Designing a nanobody against a Pseudomonas HicB-like antitoxin

A valine on one of the target's strands sat where two loops of the starting nanobody met, touched by both CDR2 and CDR3. The target was a Pseudomonas protein containing a HicB-like antitoxin domain, and the sequence used may be just one domain of it. Every structure and binding outcome described here was computed, and none was measured.

Target: MHYPIIIEWGDERTAPGIEIPDIPGAVTAGATFEEAYDAAIEIVQTLLQKIRAEGLQIPLPTSVNKHRDNPEFAGRGWGMLKI

Starting nanobody: QVQLVESGGGSVQAGGSLRLSCAASGSTLSNYVMAWFRQAPGKGREGVAVILPNGKTFDAVKGRFTISQDNAKNTLYLQMNSLKPEDTAMYYCAAIDKDISKGVFILPGSFDYWGQGTQVTVSS

Predicted starting complex, target first:
């Protein structure tokens, strides 16, 4: 499965981080982007495993274009996370 | 062992601003990952912003809320601008004494130390 992700690259004052709109609570940050990205993979796997173990339907990815059309996400950078 | 006390909550009209404070005692904030969380009625706690020990920040509520820290006063802040009724919630500061080499999950279960919260109410 491929989840759209919001990418924040960070700069001198801001930390790099990742948000996953289709998976509530899946937000990570780190000292480097690689650390935030690795954490994003881990938290998605953990959350989906927990949801399945509870007998609930997992959140399915939606298209990146749907999220880009949302005004709340205007101007954000996008990528994909393969699970 | 850090102890955290929030203040600065209150009622404000939509479009307004508030600044929350979180006073720490028992330890210095500079060694912690510090975060603000909020909880609206009937919902779970959600992350708002985090500041790392290296001083860099990440906000989950882009462009409206800014986390900052004054190490001399041992105090964490949340500046909230352009407030909306949807921002109505109990706001909590939180801390974890953890090596950030693997990244940090901005989830309530990842944080060990919590304040008691301060209420923010935004009317239309």
């Amino acid at each position: 499965m491929h989840y759209p992700i919001i990418i924040e690259w960070g700069d001198e004052r801001t930390a790099p981080g990742i948000e996953i709109p289709d998976i509530p609570g899946a937000v990570t940050a780190g000292a480097t982007f690689e650390e935030a990205y690795d954490a994003a993979i881990e938290i998605v796997q953990t959350l989906l495993q927990k949801i399945r173990a509870e007998g609930l339907q997992i959140p399915l990815p939606t298209s990146v274009n749907k999220h880009r059309d949302n005004p709340e996400f205007a101007g954000r950078g996008w990528g994909m996370l393969k699970i | 062992q850090v102890q955290l006390v929030e203040s600065g909550g209150g009622s404000v009209q939509a479009g307004g601003s508030l600044r929350l404070s979180c006073a720490a005692s028992g330890s210095t904030l500079s060694n912690y990952v510090m975060a603000w969380f909020r909880q609206a009625p009937g919902k779970g706690r959600e992350g708002v912003a985090v500041i790392l020990p290296n001083g860099k920040t990440f906000d989950a509520v882009k462009g409206r809320f800014t986390i900052s820290q004054d190490n001399a006063k041992n105090t964490l802040y949340l500046q909230m601008n352009s407030l909306k009724p949807e921002d109505t919630a109990m706001y909590y500061c939180a801390a974890i004494d953890k090596d950030i080499s693997k990244g940090v999950f901005i989830l309530p279960g990842s944080f060990d130390y919590w304040g008691q919260g301060t209420q923010v109410t935004v009317s239309s």

Numbering runs sequentially along each chain, without an antibody scheme. That valine was target V27. The nanobody's CDR3 paired backbones with V27 and A29 and reached the helix carrying A39, E42 and I43, while CDR2 lay along the target loop from D11 to A15. Each candidate made swaps in the parent, the best nanobody so far.

The first candidate, with K56→E in CDR2 and K102→R and I106→A in CDR3, was predicted to perform far worse than the parent. K56 had hydrogen-bonded to the backbone of target D11, and I106 had rested on V27. No reliable pose emerged. Glutamate beside an acidic loop and a smaller side chain over V27 were both plausible costs.

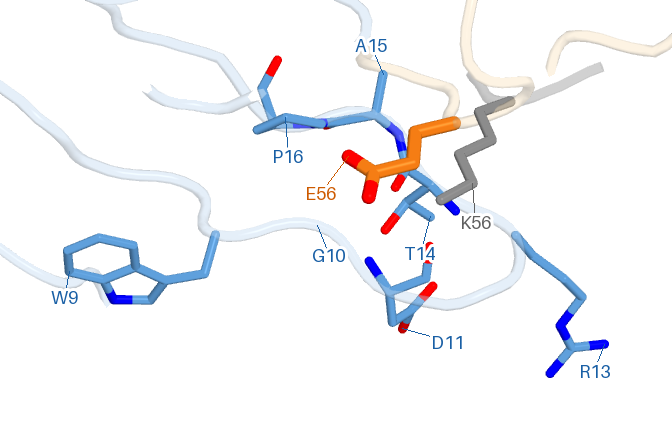
K56→E laid onto the parent's pose near target D11, R13, T14 and A15, with the old side chain gray, the new one orange and the target blue. Each close-up shows one of several predicted models, with close polar atoms joined by dashes; the text follows the consensus of the predictions, so the two can differ.

Next came V50→Q in CDR2 with I106→W, giving a looser predicted binder than the parent. V50 had only grazed target A29. Tryptophan may have crowded V27, but the complex was too uncertain to show it.

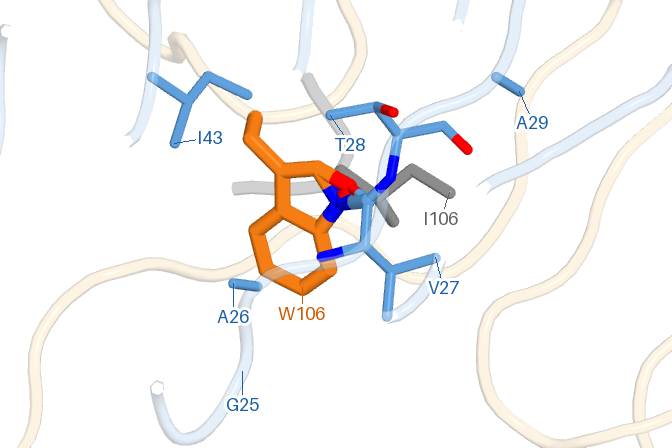
I106→W beside target V27, T28 and A29.

Predicted binding strength for V50→W with K102→Q was lower than the parent's. The original residues had only skimmed target A29 and E35, respectively. Bulk at 50 or lost charge at 102 might have mattered, though no dependable pose was available to check.

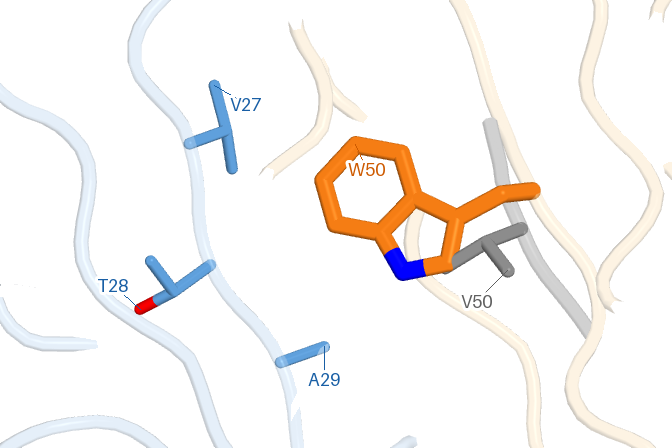
V50→W near target V27, T28 and A29.

For L52→I in CDR2 with S101→T in CDR3, the takeaway was that predicted binding deteriorated. L52 had leaned on target G30, and S101 had brushed E35. Both swaps added branching next to the backbone, which can strain a loop, but the new contacts could not be established.

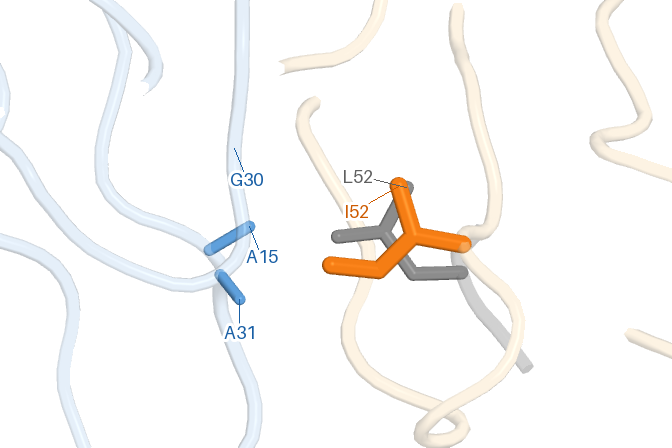
L52→I near target A15, G30 and A31.

The CDR3 candidate S101→D, K102→E and I106→V was expected to perform worse than the parent. It put acids near target E35 and shortened the side chain on V27. Charge repulsion was a reasonable guess, with no trustworthy pose to confirm it.

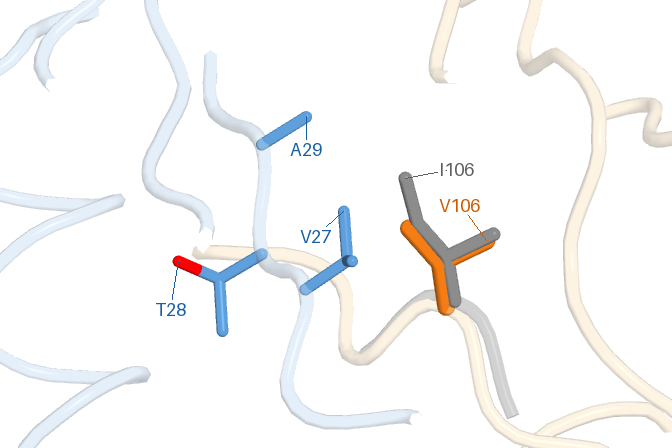
I106→V beside target V27, T28 and A29.

Pairing S101→R with G103→S in CDR3 gave about as tight a predicted binder as the parent, which was kept. S103 hydrogen-bonded to target E35, which glycine had only grazed, while R101 found no lasting partner. Nanobody framework residue K62 gained a salt bridge to E8, but V104 stopped packing against A29, so gains and losses may have cancelled.

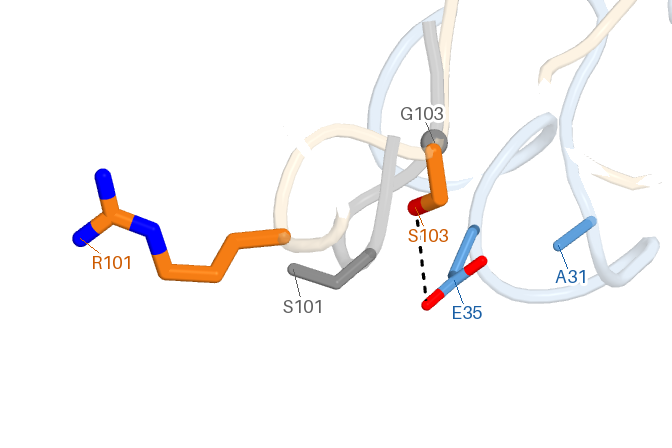
G103→S and S101→R near target A31 and E35, with the parent laid onto the new pose.

Computed binding strength for I106→L with L107→Y, both in CDR3, was roughly level with the parent's, and neither swap was kept. L106 preserved the backbone bond and packing at target V27. Y107 traded leucine's contacts with G25 and I43 for a faint touch on L47, and nanobody F105 slipped off A39 and E42, at little apparent cost.

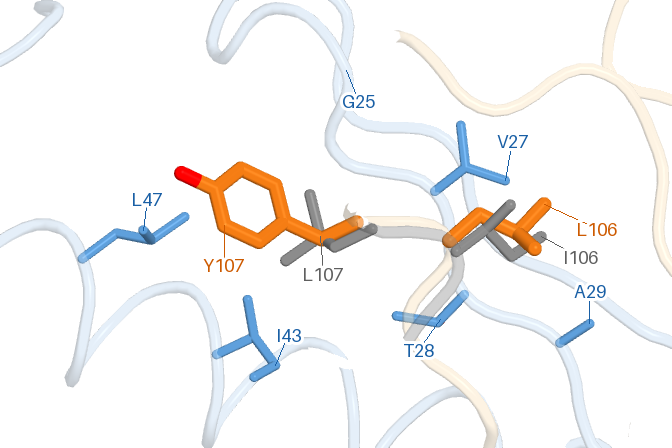
I106→L and L107→Y among target G25, V27, I43 and L47.

With N54→R in CDR2 and I106→V, predicted binding deteriorated. N54 had been at the margin, by target A31, and no convincing pose formed. Valine at 106 had now appeared in two weaker candidates, though never alone.

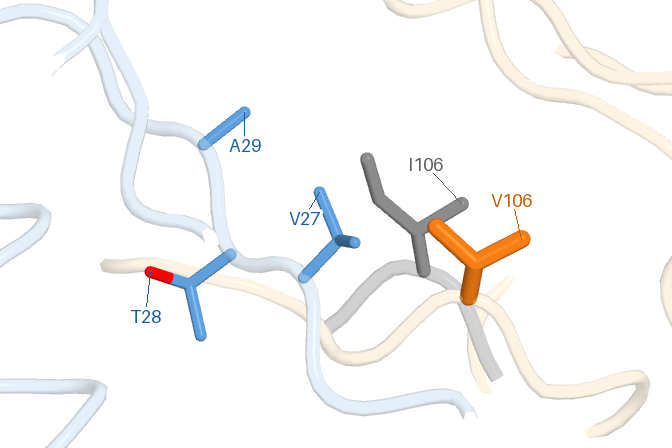
I106→V next to target V27, T28 and A29.

The form carrying T57→N in CDR2 with G103→E and F105→L in CDR3 performed far worse than the parent in the prediction. T57 had paired backbones with target R13 and A15, and F105 had covered A39, E42 and I43. Its placement was unresolved, although replacing a glycine near E35 with an acid could have brought both crowding and repulsion.

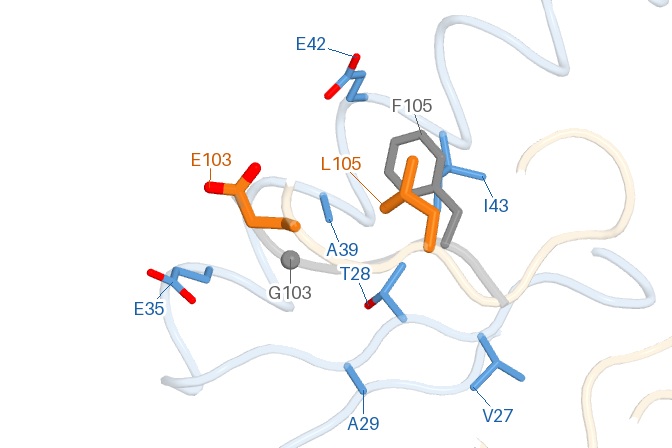
F105→L and G103→E near target E35, A39, E42 and I43.

Combining F58→Y in CDR2 with F105→I produced a tighter predicted binder, which became the parent. Y58 retained the ring's contacts with target E8, G17, E19, V27 and A29, added A15 and P16, and hydrogen-bonded to E19. I105 kept E42 and I43 but lost A39. A hydroxyl suited this partly acidic surface and seemed the likelier source of the gain, although the swaps were not separated.

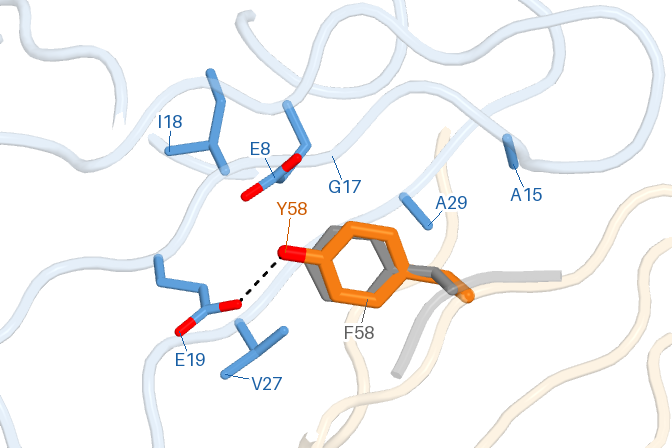
F58→Y against target E8, G17, E19, V27 and A29.

Predicted binding strength for T57→R with L107→Y was far below that of the new parent. R57 kept the backbone bonds to target R13 and A15 but brought its positive charge close to R13. Y107 lay on I43 and L47 instead of G25 and I43, and nanobody V104 lost its packing on A29. These changes did not clearly account for so large a drop.

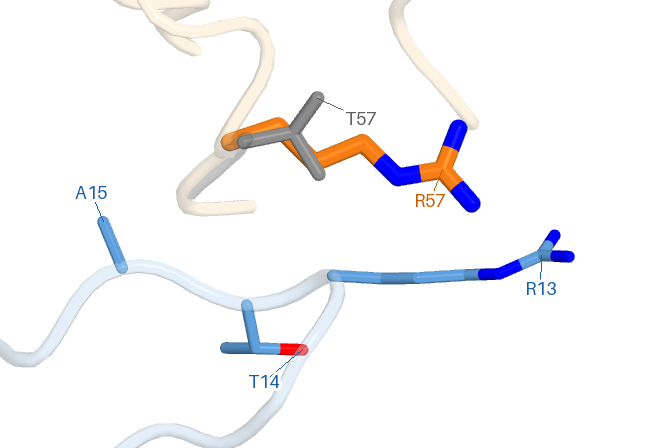
T57→R beside target R13, T14 and A15.

For D59→G in CDR2 with S101→D, modelled binding deteriorated. Position 59 lost its slight touch on target E19, D101 still only brushed E35, and nanobody Y58 came away from P16. Glycine may have loosened the loop holding the tyrosine, or the new acid may have been unwelcome near E35.

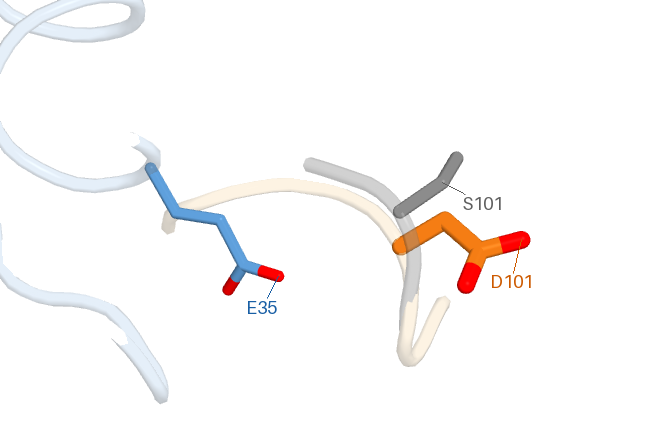
S101→D near target E35.

The CDR3 candidate I105→H, I106→L and L107→Y was predicted to perform better than the parent, and replaced it. Where isoleucine had only packed on target E42 and I43, H105 also reached A39 and hydrogen-bonded to its backbone and to E42. L106 held V27 as before, and Y107 left G25 to cover I43 and L47. The swaps at 106 and 107 had been neutral together in an earlier parent, which pointed toward histidine's polar ring without proving its role.

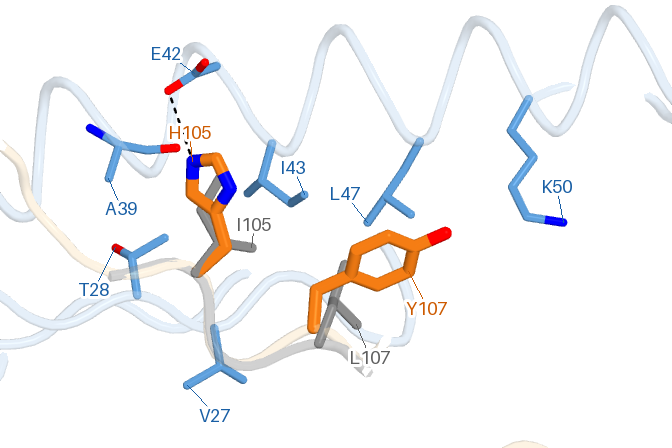
I105→H and L107→Y along target A39, E42, I43 and L47.

T57→R together with I100→T in CDR3 yielded a tighter predicted binder, and both swaps were carried forward. R57 again kept threonine's backbone bonds while sitting near the like charge of target R13, and T100 grazed E35 just as isoleucine had. The contacts did not explain the gain. Since R57 had also appeared in a far weaker candidate, its effect may have depended on the surrounding sequence.

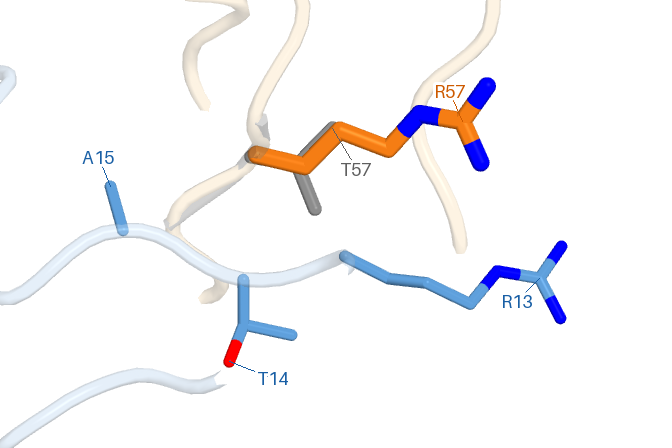
T57→R alongside target R13, T14 and A15.

Expected binding strength for Y58→R, L106→F and Y107→P was lower than the parent's. R58 bonded to the backbone of target A15 but gave up P16, V27 and the hydrogen bond to E19. F106 held V27, while P107 exchanged L47 for G25 and A26. Nanobody K62 also lost a salt bridge to E19, and H105 its bond to A39, so the cost was probably spread across the interface.

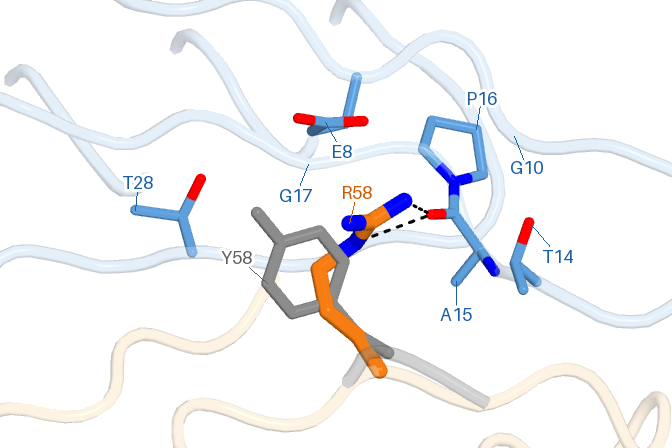
Y58→R near target E8, A15, P16 and G17.

With H105→V and L106→Y, predicted binding deteriorated sharply. V105 packed on target T28, A39 and I43 but had no contact with E42 and neither of histidine's hydrogen bonds. Y106 kept the contacts at V27, which suggested that position 105 was the larger loss, although the bulkier ring could have contributed.

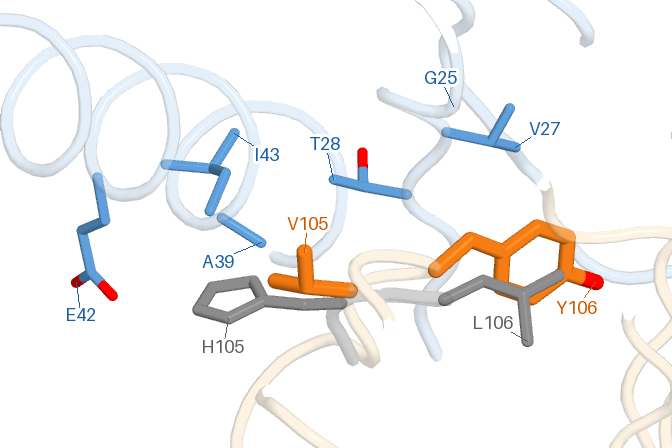
H105→V and L106→Y among target V27, T28, A39, E42 and I43.

The form with Y58→D, K102→R and Y107→N was predicted to perform far worse than the parent, and gave no reliable pose. Small polar side chains replaced the rings that had covered the target's strands and its I43 and L47. Aspartate would also have faced E8 and E19, making repulsion plausible.

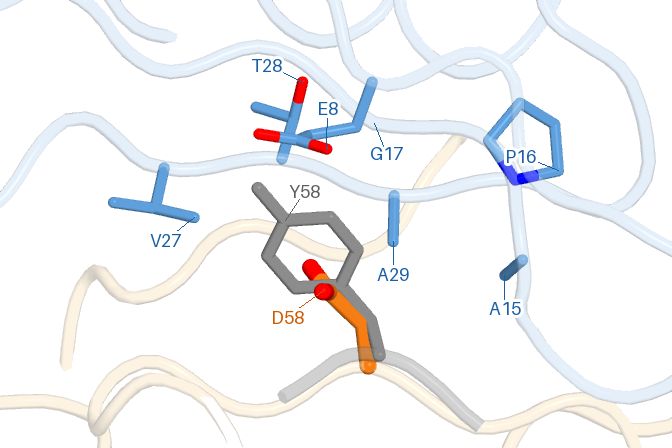
Y58→D near target E8, G17, V27 and A29.

The best design overall carried T57→R, F58→Y, I100→T, F105→H, I106→L and L107→Y. It was predicted to bind far better than the start, with a confidently modelled interface.

Final nanobody: QVQLVESGGGSVQAGGSLRLSCAASGSTLSNYVMAWFRQAPGKGREGVAVILPNGKRYDAVKGRFTISQDNAKNTLYLQMNSLKPEDTAMYYCAAIDKDTSKGVHLYPGSFDYWGQGTQVTVSS

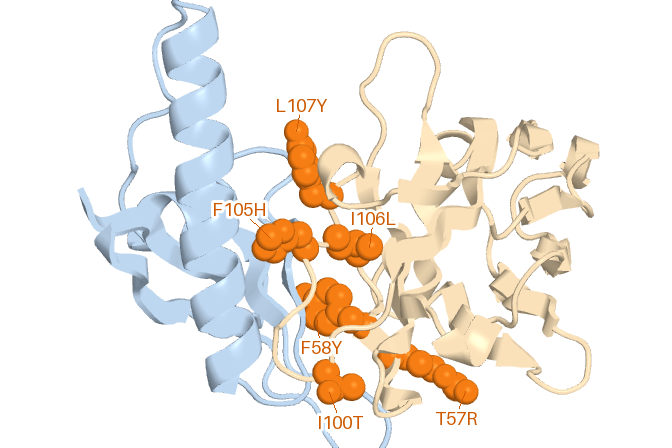
The whole final complex, with the target pale blue, the nanobody pale orange and the side chains that differ from the start as orange spheres.

The predictions favored a binder anchored by backbone pairing, with positions 104 and 106 on target A29 and V27, and position 57 on R13 and A15. Around these, the favored side chains combined packing with hydrogen bonding: tyrosine at 58 across the strands and bonded to E19, and histidine at 105 bonded to E42 and the A39 backbone. Leucine or isoleucine served at 106, and tyrosine at 107 covered I43 and L47 in the best design, though it was no general improvement. L52 lay against A29 and G30, K56 bonded to the D11 backbone, and K62 paired with E19.

The predictions disfavored candidates that added acids near D11, E19 or E35, put charged residues in place of the ring at 58, or used small or aromatic residues at 106. Because the swaps always came in groups, these cautions apply most firmly to the combinations tried.